# Reading an antibody interface on ribosomal protein uL30

The surface this antibody Fv covers on bacterial uL30, a protein of the large ribosomal subunit, is made of loops, short strand segments and the edge of a helix. It offers basic side chains, hydrophobic spots and exposed backbone.

Target sequence: MKTTEHRKQQMADKQAGRIRVTQIGSPIGRRSDQRQTLIGLGLNKMHRVRELENTPAVRGMTTKVSHLVRVEEIG

Starting Fv: VH: QVQLQQPGTELVNPGASLKMSCKTSGYTFTDHWIHWVKQTPGQGLEWIGAIDPEDGETSYSQKFKGKATLTTDTSSSTAYMQLSSLTSEDSAVYYCAREESYGNMYWGQGTSVTVSS VL: QIVLTQSPSSLAVSVGEKVTLSCKSSQSLLFINNGNNALAWYQQKSGRSPKLLLHWNNKRASGVPDRFTGSGSGTDFTLTISSVKAEDLAVYYCQQYWDFLRTFGGGTKLEIK

The two are predicted to dock like this:
């Protein structure tokens, strides 16, 4: 059970690789946690683009600000 | 209340340049991009470009590079667009709009520009 | 460079009729991370500035009546007016903001007979 599912999960994570994240909305006038999440992604300006590893931490951050970013898989 | 104030009309001679204003109020000027849109009579809306008042960064539609120049004056919370070498094809209504979020903008009333023949 | 093609270019309908307006994009406008499409619909009445009707394809702007609905995804989008009123006389534009370089459709003129 866990061995086969574990291998599938590891292969999916490895396959995803990297993502391109573009800031499409501004957190101005919003709660500071959204601004801090954008800063944590390296996004400090509208239309700024960052290439990041597609990790659970990065996915958590992009989900938290999903209305402020566009996410594209690279590669 | 957010307001973008534009002059109502401008009558100009061919070959001249025109610098039109977009005076903003009711929000922090440097926090939001200002977009500019051209509308010709009987035609659609055309995006000209946008400027970030925070640092003066601009982006232009390819069609308007060399025709339009976007600037801002943060001390007066005013955005400007200059159109150069005017021809009758530049006769149009020009809107400024403040981006609040993607797809949601506050539009000025527009400046109707007539380039005399 | 995203081209939006609207159809029809114009139509005339009676009050109370259902109207559908098409907007087709040369590329997908879908944001995979949130499932939203970066498309807005604008209404413009004669002598007025454009007014936002819908953003993210199907989200009505504040104060927009529920007879206006957006549907579609990816490249094909539809604005529906379920029961046209006389005040709906306008030109309707779609606009994409998937790219910072924004583009508008050519518009659909709605007339009331």

Nothing here is measured in a laboratory: the structures and outcomes are all computed predictions. Binder residues are labelled heavy or light and numbered sequentially along each chain, without an antibody numbering scheme.

At the start, heavy Asp52, Asp55 and Glu57 form salt bridges with target Lys45. Heavy Trp33 covers target Met46 and His47, while light CDR-L1 meets target Ile24, Ser66 and the Val69 to Val71 strand. Each variant is built on and compared with the reference, the best design so far.

## 1. Three CDRs

Q: What follows from heavy Asp52 to Gln, heavy Tyr102 to Asn and light Phe31 to Trp?

A: Predicted binding is weaker, and the reference stays. Heavy Asp52 pairs with target Lys45, heavy Tyr102 grazes target Ile24, and light Phe31 rests against Ile24 and Arg70. The variant cannot be placed reliably. Lost charge or crowding by the larger ring could contribute, but neither is isolated.

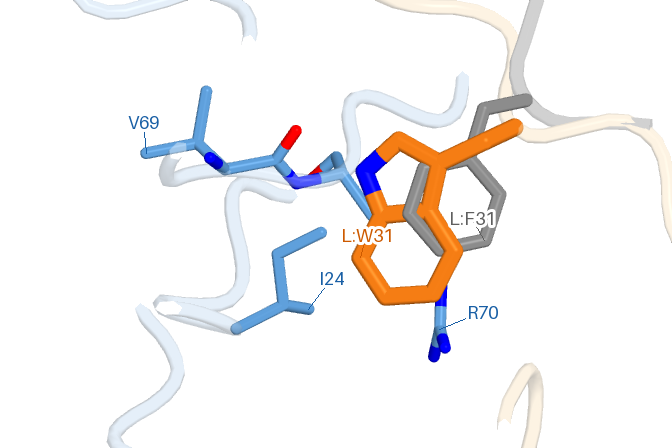
Light Phe31 (gray) to Trp (orange), overlaid on the earlier pose near target Ile24, Val69 and Arg70 (blue). Dashes in these pictures mark polar contacts in a single prediction; a bond that most other predictions lack is treated as absent in the text.

## 2. CDR-H3, CDR-L1 and CDR-L2

Q: How do heavy Ser101 to His, light Phe31 to Leu and light Asn58 to Ser fare?

A: The variant scores above the reference and replaces it. Heavy Ser101 has no stable contact, whereas His hydrogen-bonds to target Ser26, including its backbone, and leans on Ile28. Light Leu31 keeps target Arg70 but loses Ile24, and light position 58 stays out of contact. The histidine is a plausible cause, though all three changed together.

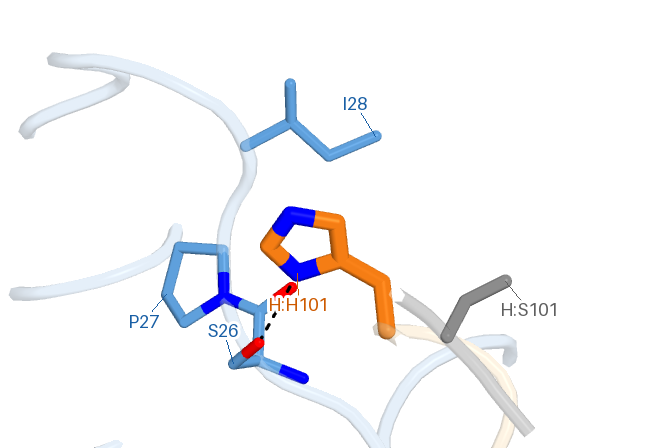
Heavy Ser101 to His beside target Ser26, Pro27 and Ile28.

## 3. CDR-H1, CDR-H3 and CDR-L1

Q: What about heavy Trp33 to Ile, His101 to Gln and Tyr102 to Met, with light Leu31 to Phe?

A: Predicted binding is far weaker, so none is kept. No dependable pose emerges. The variant gives up the heavy Trp33 ring against target His47 and the heavy His101 ring at target Ser26 and Ile28. Losing both may matter more than altering the marginal heavy Tyr102 or restoring the original light Phe31.

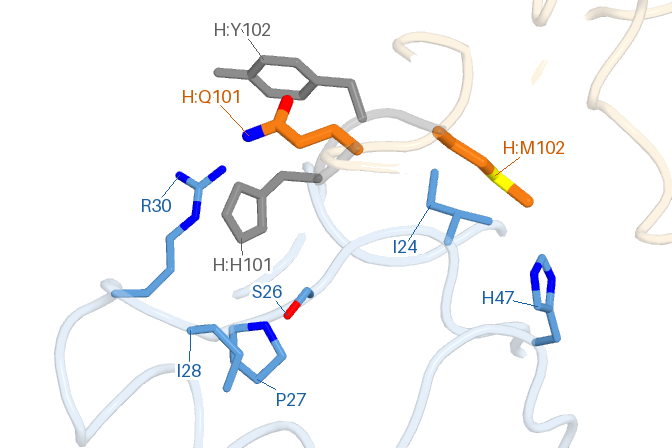
Heavy His101 to Gln and Tyr102 to Met, with target Ile24, Ser26, Ile28 and His47.

## 4. CDR-L1 and CDR-L2

Q: What happens with light Asn33 to Arg, Asn34 to Gln and Trp56 to Pro?

A: The variant scores about level with the reference, which stays. Light Asn33 hydrogen-bonds to the backbone of target Ser66, Val69 and Val71, while Arg bonds to Thr62 instead. Light Gln34 keeps the bond to target Ser66 and adds Val69 and a contact with Ile24. Light Pro56 loses only faint contacts. The heavy chain gains at target Met46, Ile24 and His47 but loses at Ile28, so gains and losses may cancel.

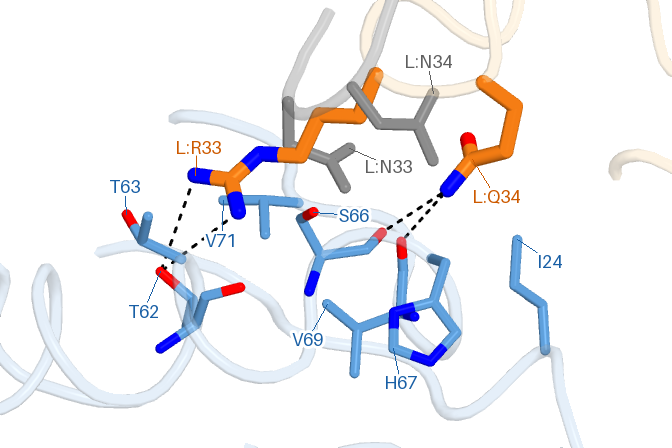
Light Asn33 to Arg and Asn34 to Gln near target Thr62, Ser66, Val69 and Val71.

## 5. Heavy position 102

Q: What does heavy Tyr102 to Asp do alone?

A: Predicted binding is stronger, and this becomes the reference. Both residues merely brush target Ile24, so the contacts do not explain the gain. An extra negative charge might suit this basic surface, but no new salt bridge appears.

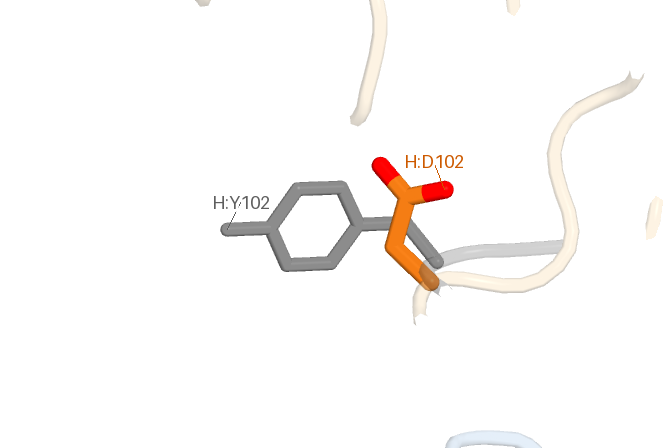
Heavy Tyr102 to Asp, with no target residue near enough to draw.

## 6. Light position 30

Q: How does light Leu30 to Gln compare?

A: It scores below the reference and is dropped. Neither residue holds a contact with the target, yet nearby light Asn33 stops resting against target Arg70. The leucine may support the shape of CDR-L1.

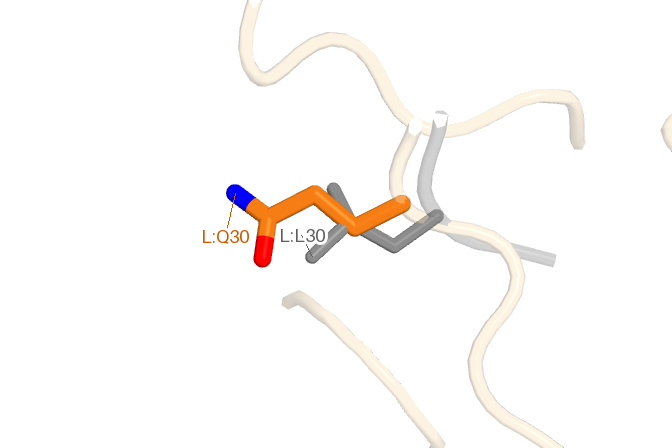
Light Leu30 to Gln, with no target residue in drawing range.

## 7. Light position 100

Q: What is the effect of light Phe100 to Tyr?

A: Predicted binding is essentially unchanged, and Phe stays. Either ring lies against target His47, and the added hydroxyl finds no hydrogen-bond partner on the target. Heavy Trp33 picks up contact with target Lys45, without evident benefit.

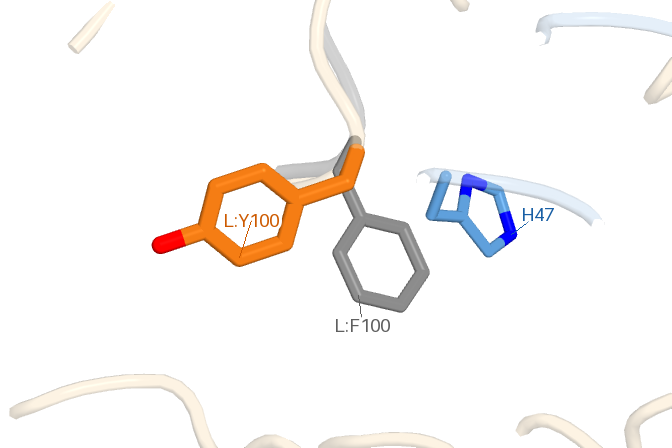
Light Phe100 to Tyr next to target His47.

## 8. Heavy position 101

Q: What if heavy His101 returns to Ser?

A: Predicted binding is weaker, so His stays. Serine keeps the backbone-to-backbone hydrogen bond with target Ser26 but loses the other bond to that residue and the contact with Ile28. Heavy Asp31 now touches target Ile28, apparently without compensating. This single substitution shows that the histidine contributes, probably by supplying both a polar group and a flat surface.

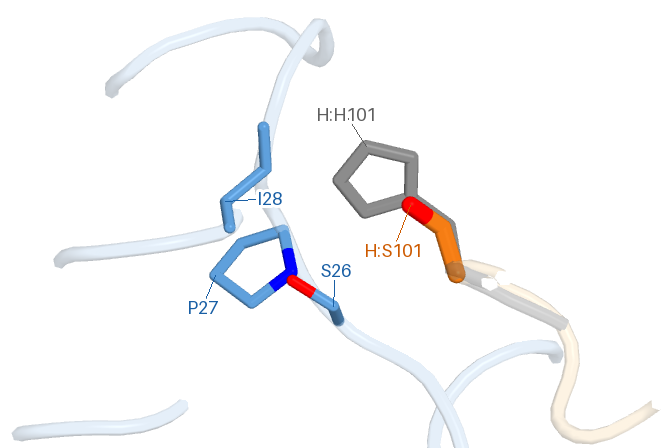
Heavy His101 to Ser beside target Ser26, Pro27 and Ile28.

## 9. CDR-H3 and CDR-L1

Q: How does heavy His101 to Ser fare together with light Asn33 to Val and Asn34 to Gln?

A: The variant scores far below the reference and is discarded. Its placement is uncertain. The serine already costs something alone, and valine's side chain cannot make the hydrogen bonds that light Asn33 offers the target backbone. Light Gln34 is tolerated in variant 4, which casts suspicion on the valine without proving it responsible.

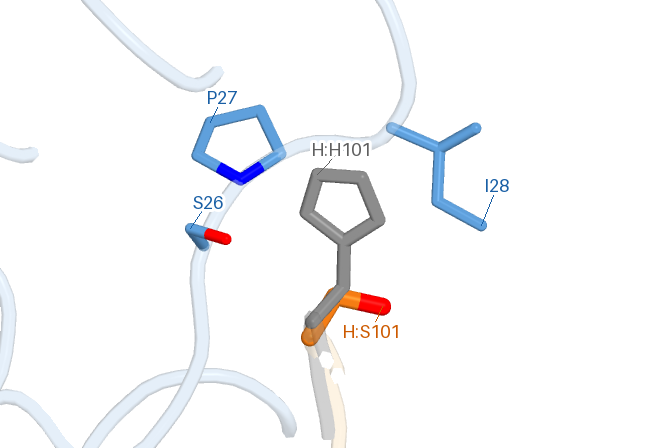
Heavy His101 to Ser, overlaid on the earlier pose at target Ser26, Pro27 and Ile28.

## 10. CDR-H2, CDR-H3 and CDR-L1

Q: What comes of heavy Asp52 to Glu and Glu99 to Thr, with light Leu31 to Ser and Asn33 to Gln?

A: Predicted binding is much weaker, and the reference stands. There is no trustworthy pose. The substitutions lengthen a partner of target Lys45 and remove heavy Glu99, which hydrogen-bonds to target His47 and touches Met46. They also shrink the light residue covering target Arg70 and extend the amide that bonds to the target backbone. Their separate effects are unknown.

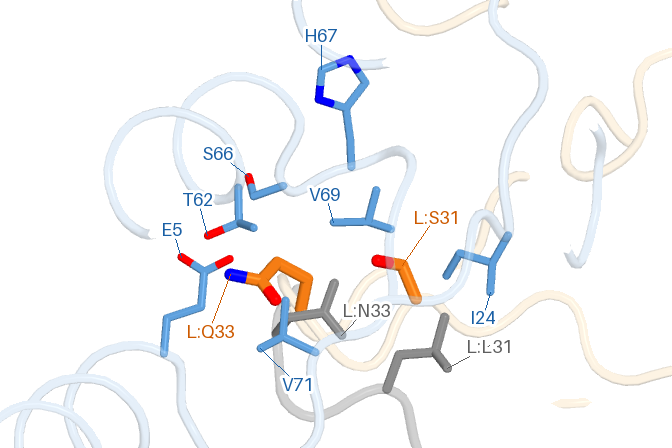
Light Asn33 to Gln and Leu31 to Ser, with target Ile24, Ser66, Val69 and Val71.

## 11. CDR-H3 and CDR-L3

Q: What about heavy Glu99 to Arg and Gly103 to Ala, with light Trp98 to Phe and Arg102 to His?

A: This scores far below the reference, and nothing carries forward. No reliable complex is modelled. Heavy Arg99 reverses the charge facing target His47, and light Phe98 offers less surface than the Trp lying against target Arg70 and Glu72. Either could hurt. Heavy Gly103 and light Arg102 only skim the target, though they may shape their loops.

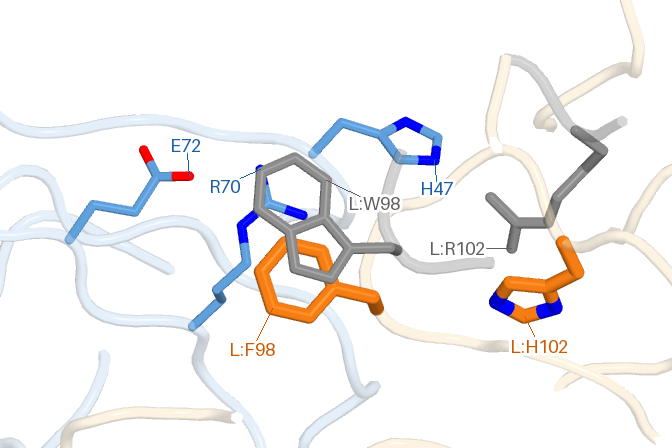
Light Trp98 to Phe and Arg102 to His, with target His47, Arg70 and Glu72.

## 12. Heavy position 55

Q: How does heavy Asp55 to Glu perform?

A: Predicted binding is weaker, so Asp remains. Both acids form a salt bridge with target Lys45, and the contacts leave the drop unexplained. Perhaps the longer, more flexible chain fits the acidic cluster less well.

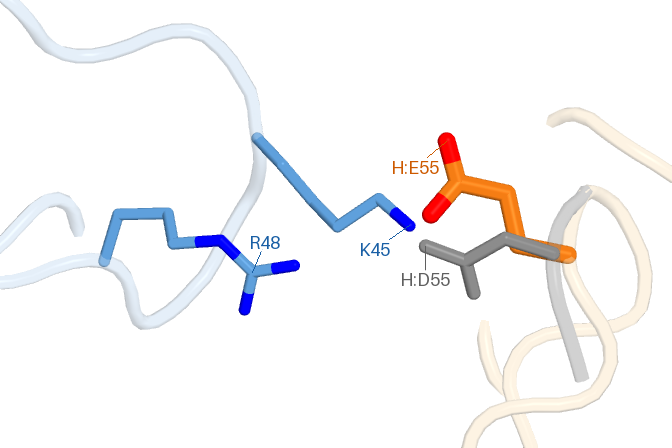
Heavy Asp55 to Glu near target Lys45 and Arg48.

## 13. Light position 100

Q: What does light Phe100 to Leu do?

A: It scores above the reference and takes its place. Leucine keeps the contact with target His47, so an aromatic ring is unnecessary here. Elsewhere, heavy Glu57 loses a salt bridge with target Arg48, heavy Glu99 leaves Met46, and light Trp98 leaves Glu72. These losses do not explain a gain, although the smaller side chain may fit more comfortably.

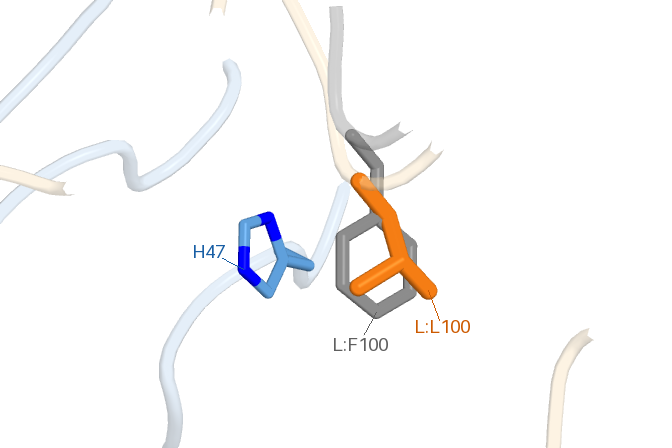
Light Phe100 to Leu against target His47.

## 14. CDR-H1, CDR-H3 and CDR-L2

Q: What follows from heavy Ile34 to Met and Asn104 to Thr, with light Trp56 to Ile and Asn57 to Ala?

A: Predicted binding is stronger, and all four enter the reference. None of the new residues contacts the target steadily, and light position 56 loses its faint touch on target Ile24. Heavy Trp33, however, gains a hydrogen bond to the target Met46 backbone. The effect may be indirect, and no single substitution can be credited.

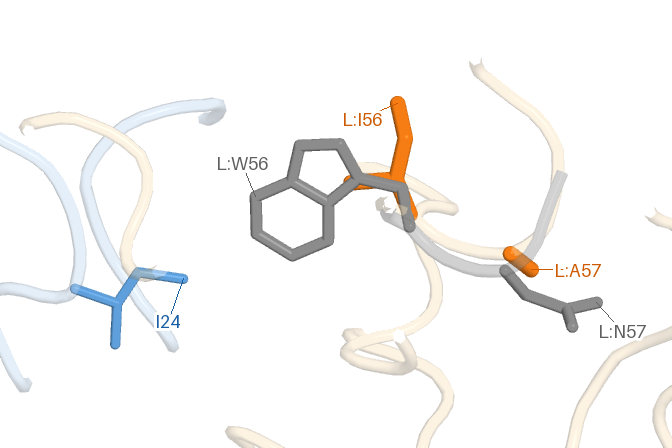
Light Trp56 to Ile and Asn57 to Ala near target Ile24.

## 15. CDR-H2, CDR-H3 and CDR-L3

Q: How do heavy Asp52 to Met, Glu99 to Asp and Glu100 to Trp fare with light Leu100 to Glu?

A: The variant falls far below the reference and is set aside. It has no credible pose. Heavy Met52 cannot form a salt bridge with target Lys45, and heavy Asp99 may be too short to reach target His47. Heavy Trp100 adds bulk near target Met46, while light Glu100 puts charge at a hydrophobic contact with His47. Any of these could contribute.

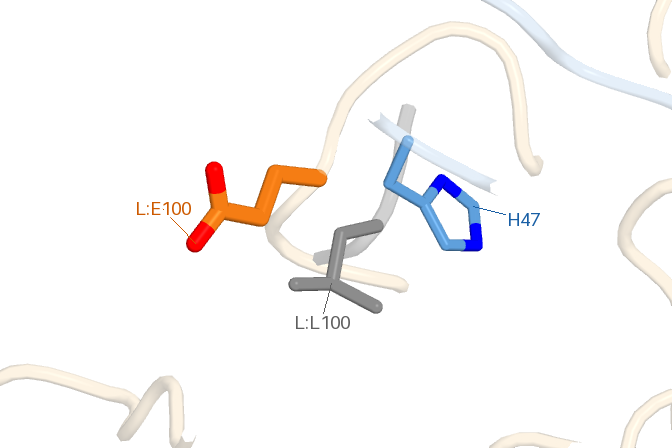
Light Leu100 to Glu, overlaid on the earlier pose beside target His47.

## 16. CDR-H1, CDR-H3 and CDR-L1

Q: What happens with heavy Trp33 to Leu and His101 to Ile, plus light Leu31 to Ile and Asn33 to Asp?

A: Predicted binding is far weaker, and the reference is kept. The Fv adopts a different pose. Heavy position 33 moves from target Met46 and His47 to Pro27 and Ile28, and heavy 101 from Ser26 and Ile28 to around Lys45. Light 31 leaves target Ile24 and Arg70 for Gln36, and light Asp33 trades the backbone bonds for Thr37 and a salt bridge with Lys64. The new contacts apparently cannot replace the old ones.

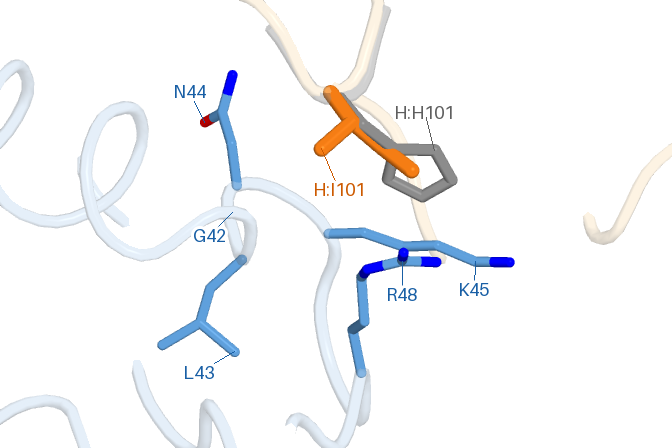
Heavy His101 to Ile, with the old binder overlaid on the new pose near target Gly42, Asn44, Lys45 and Arg48.

## 17. Light position 100

Q: How does light Leu100 to Ile compare?

A: It scores about the same as the reference, so Leu stays. Both isomers sit against target His47, suggesting that branching matters little here.

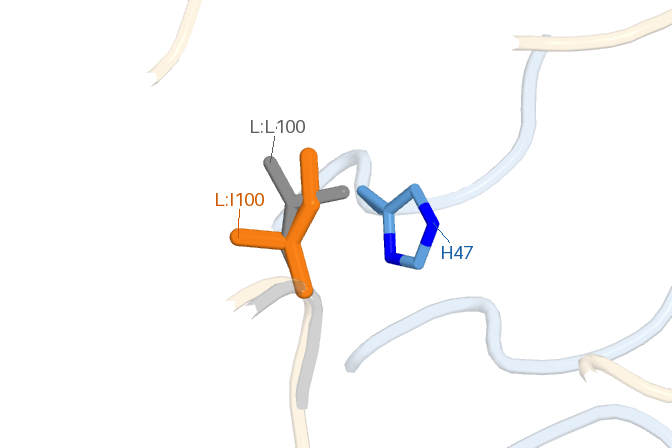
Light Leu100 to Ile beside target His47.

## The resulting design

Variant 14 is the best overall, with a confidently modelled interface and predicted binding far stronger than at the start. It carries heavy Met34, His101, Asp102 and Thr104, and light Leu31, Ile56, Ala57, Ser58 and Leu100.

Final Fv: VH: QVQLQQPGTELVNPGASLKMSCKTSGYTFTDHWMHWVKQTPGQGLEWIGAIDPEDGETSYSQKFKGKATLTTDTSSSTAYMQLSSLTSEDSAVYYCAREEHDGTMYWGQGTSVTVSS VL: QIVLTQSPSSLAVSVGEKVTLSCKSSQSLLLINNGNNALAWYQQKSGRSPKLLLHIASKRASGVPDRFTGSGSGTDFTLTISSVKAEDLAVYYCQQYWDLLRTFGGGTKLEIK

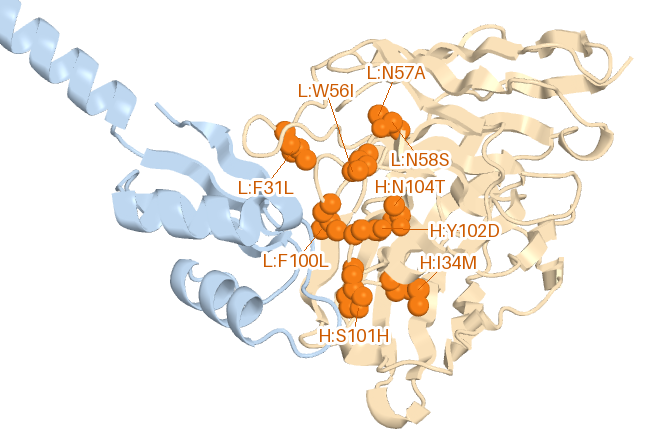
The final complex, with the target pale blue, the binder pale orange and side chains that differ from the start as orange spheres.

## What this target wants

At target Lys45, the predictions favor the acids heavy Asp52, Asp55 and Glu57, with Asp preferred to Glu at 55. Around target Met46 and His47, they favor heavy Trp33, a hydrogen-bonding heavy Glu99 and a medium aliphatic residue, Leu or Ile, at light 100. Target Ser26 and Ile28 suit heavy His101, and Asp does better than Tyr next door at heavy 102.

The exposed backbone of target Ser66, Val69 and Val71 takes hydrogen bonds from light Asn33 and Asn34, though an Arg and Gln pair scores similarly in one combination. Light Leu31 covers target Ile24 and Arg70, and light Trp98 also lies against Arg70, bonding to it through its own backbone.

The predictions argue against Ser at heavy 101, Gln at light 30 and replacing several of the main contact residues at once. Every variant that alters heavy Trp33, Asp52 or Glu99 scores lower, but always alongside other substitutions, so their individual importance remains an inference.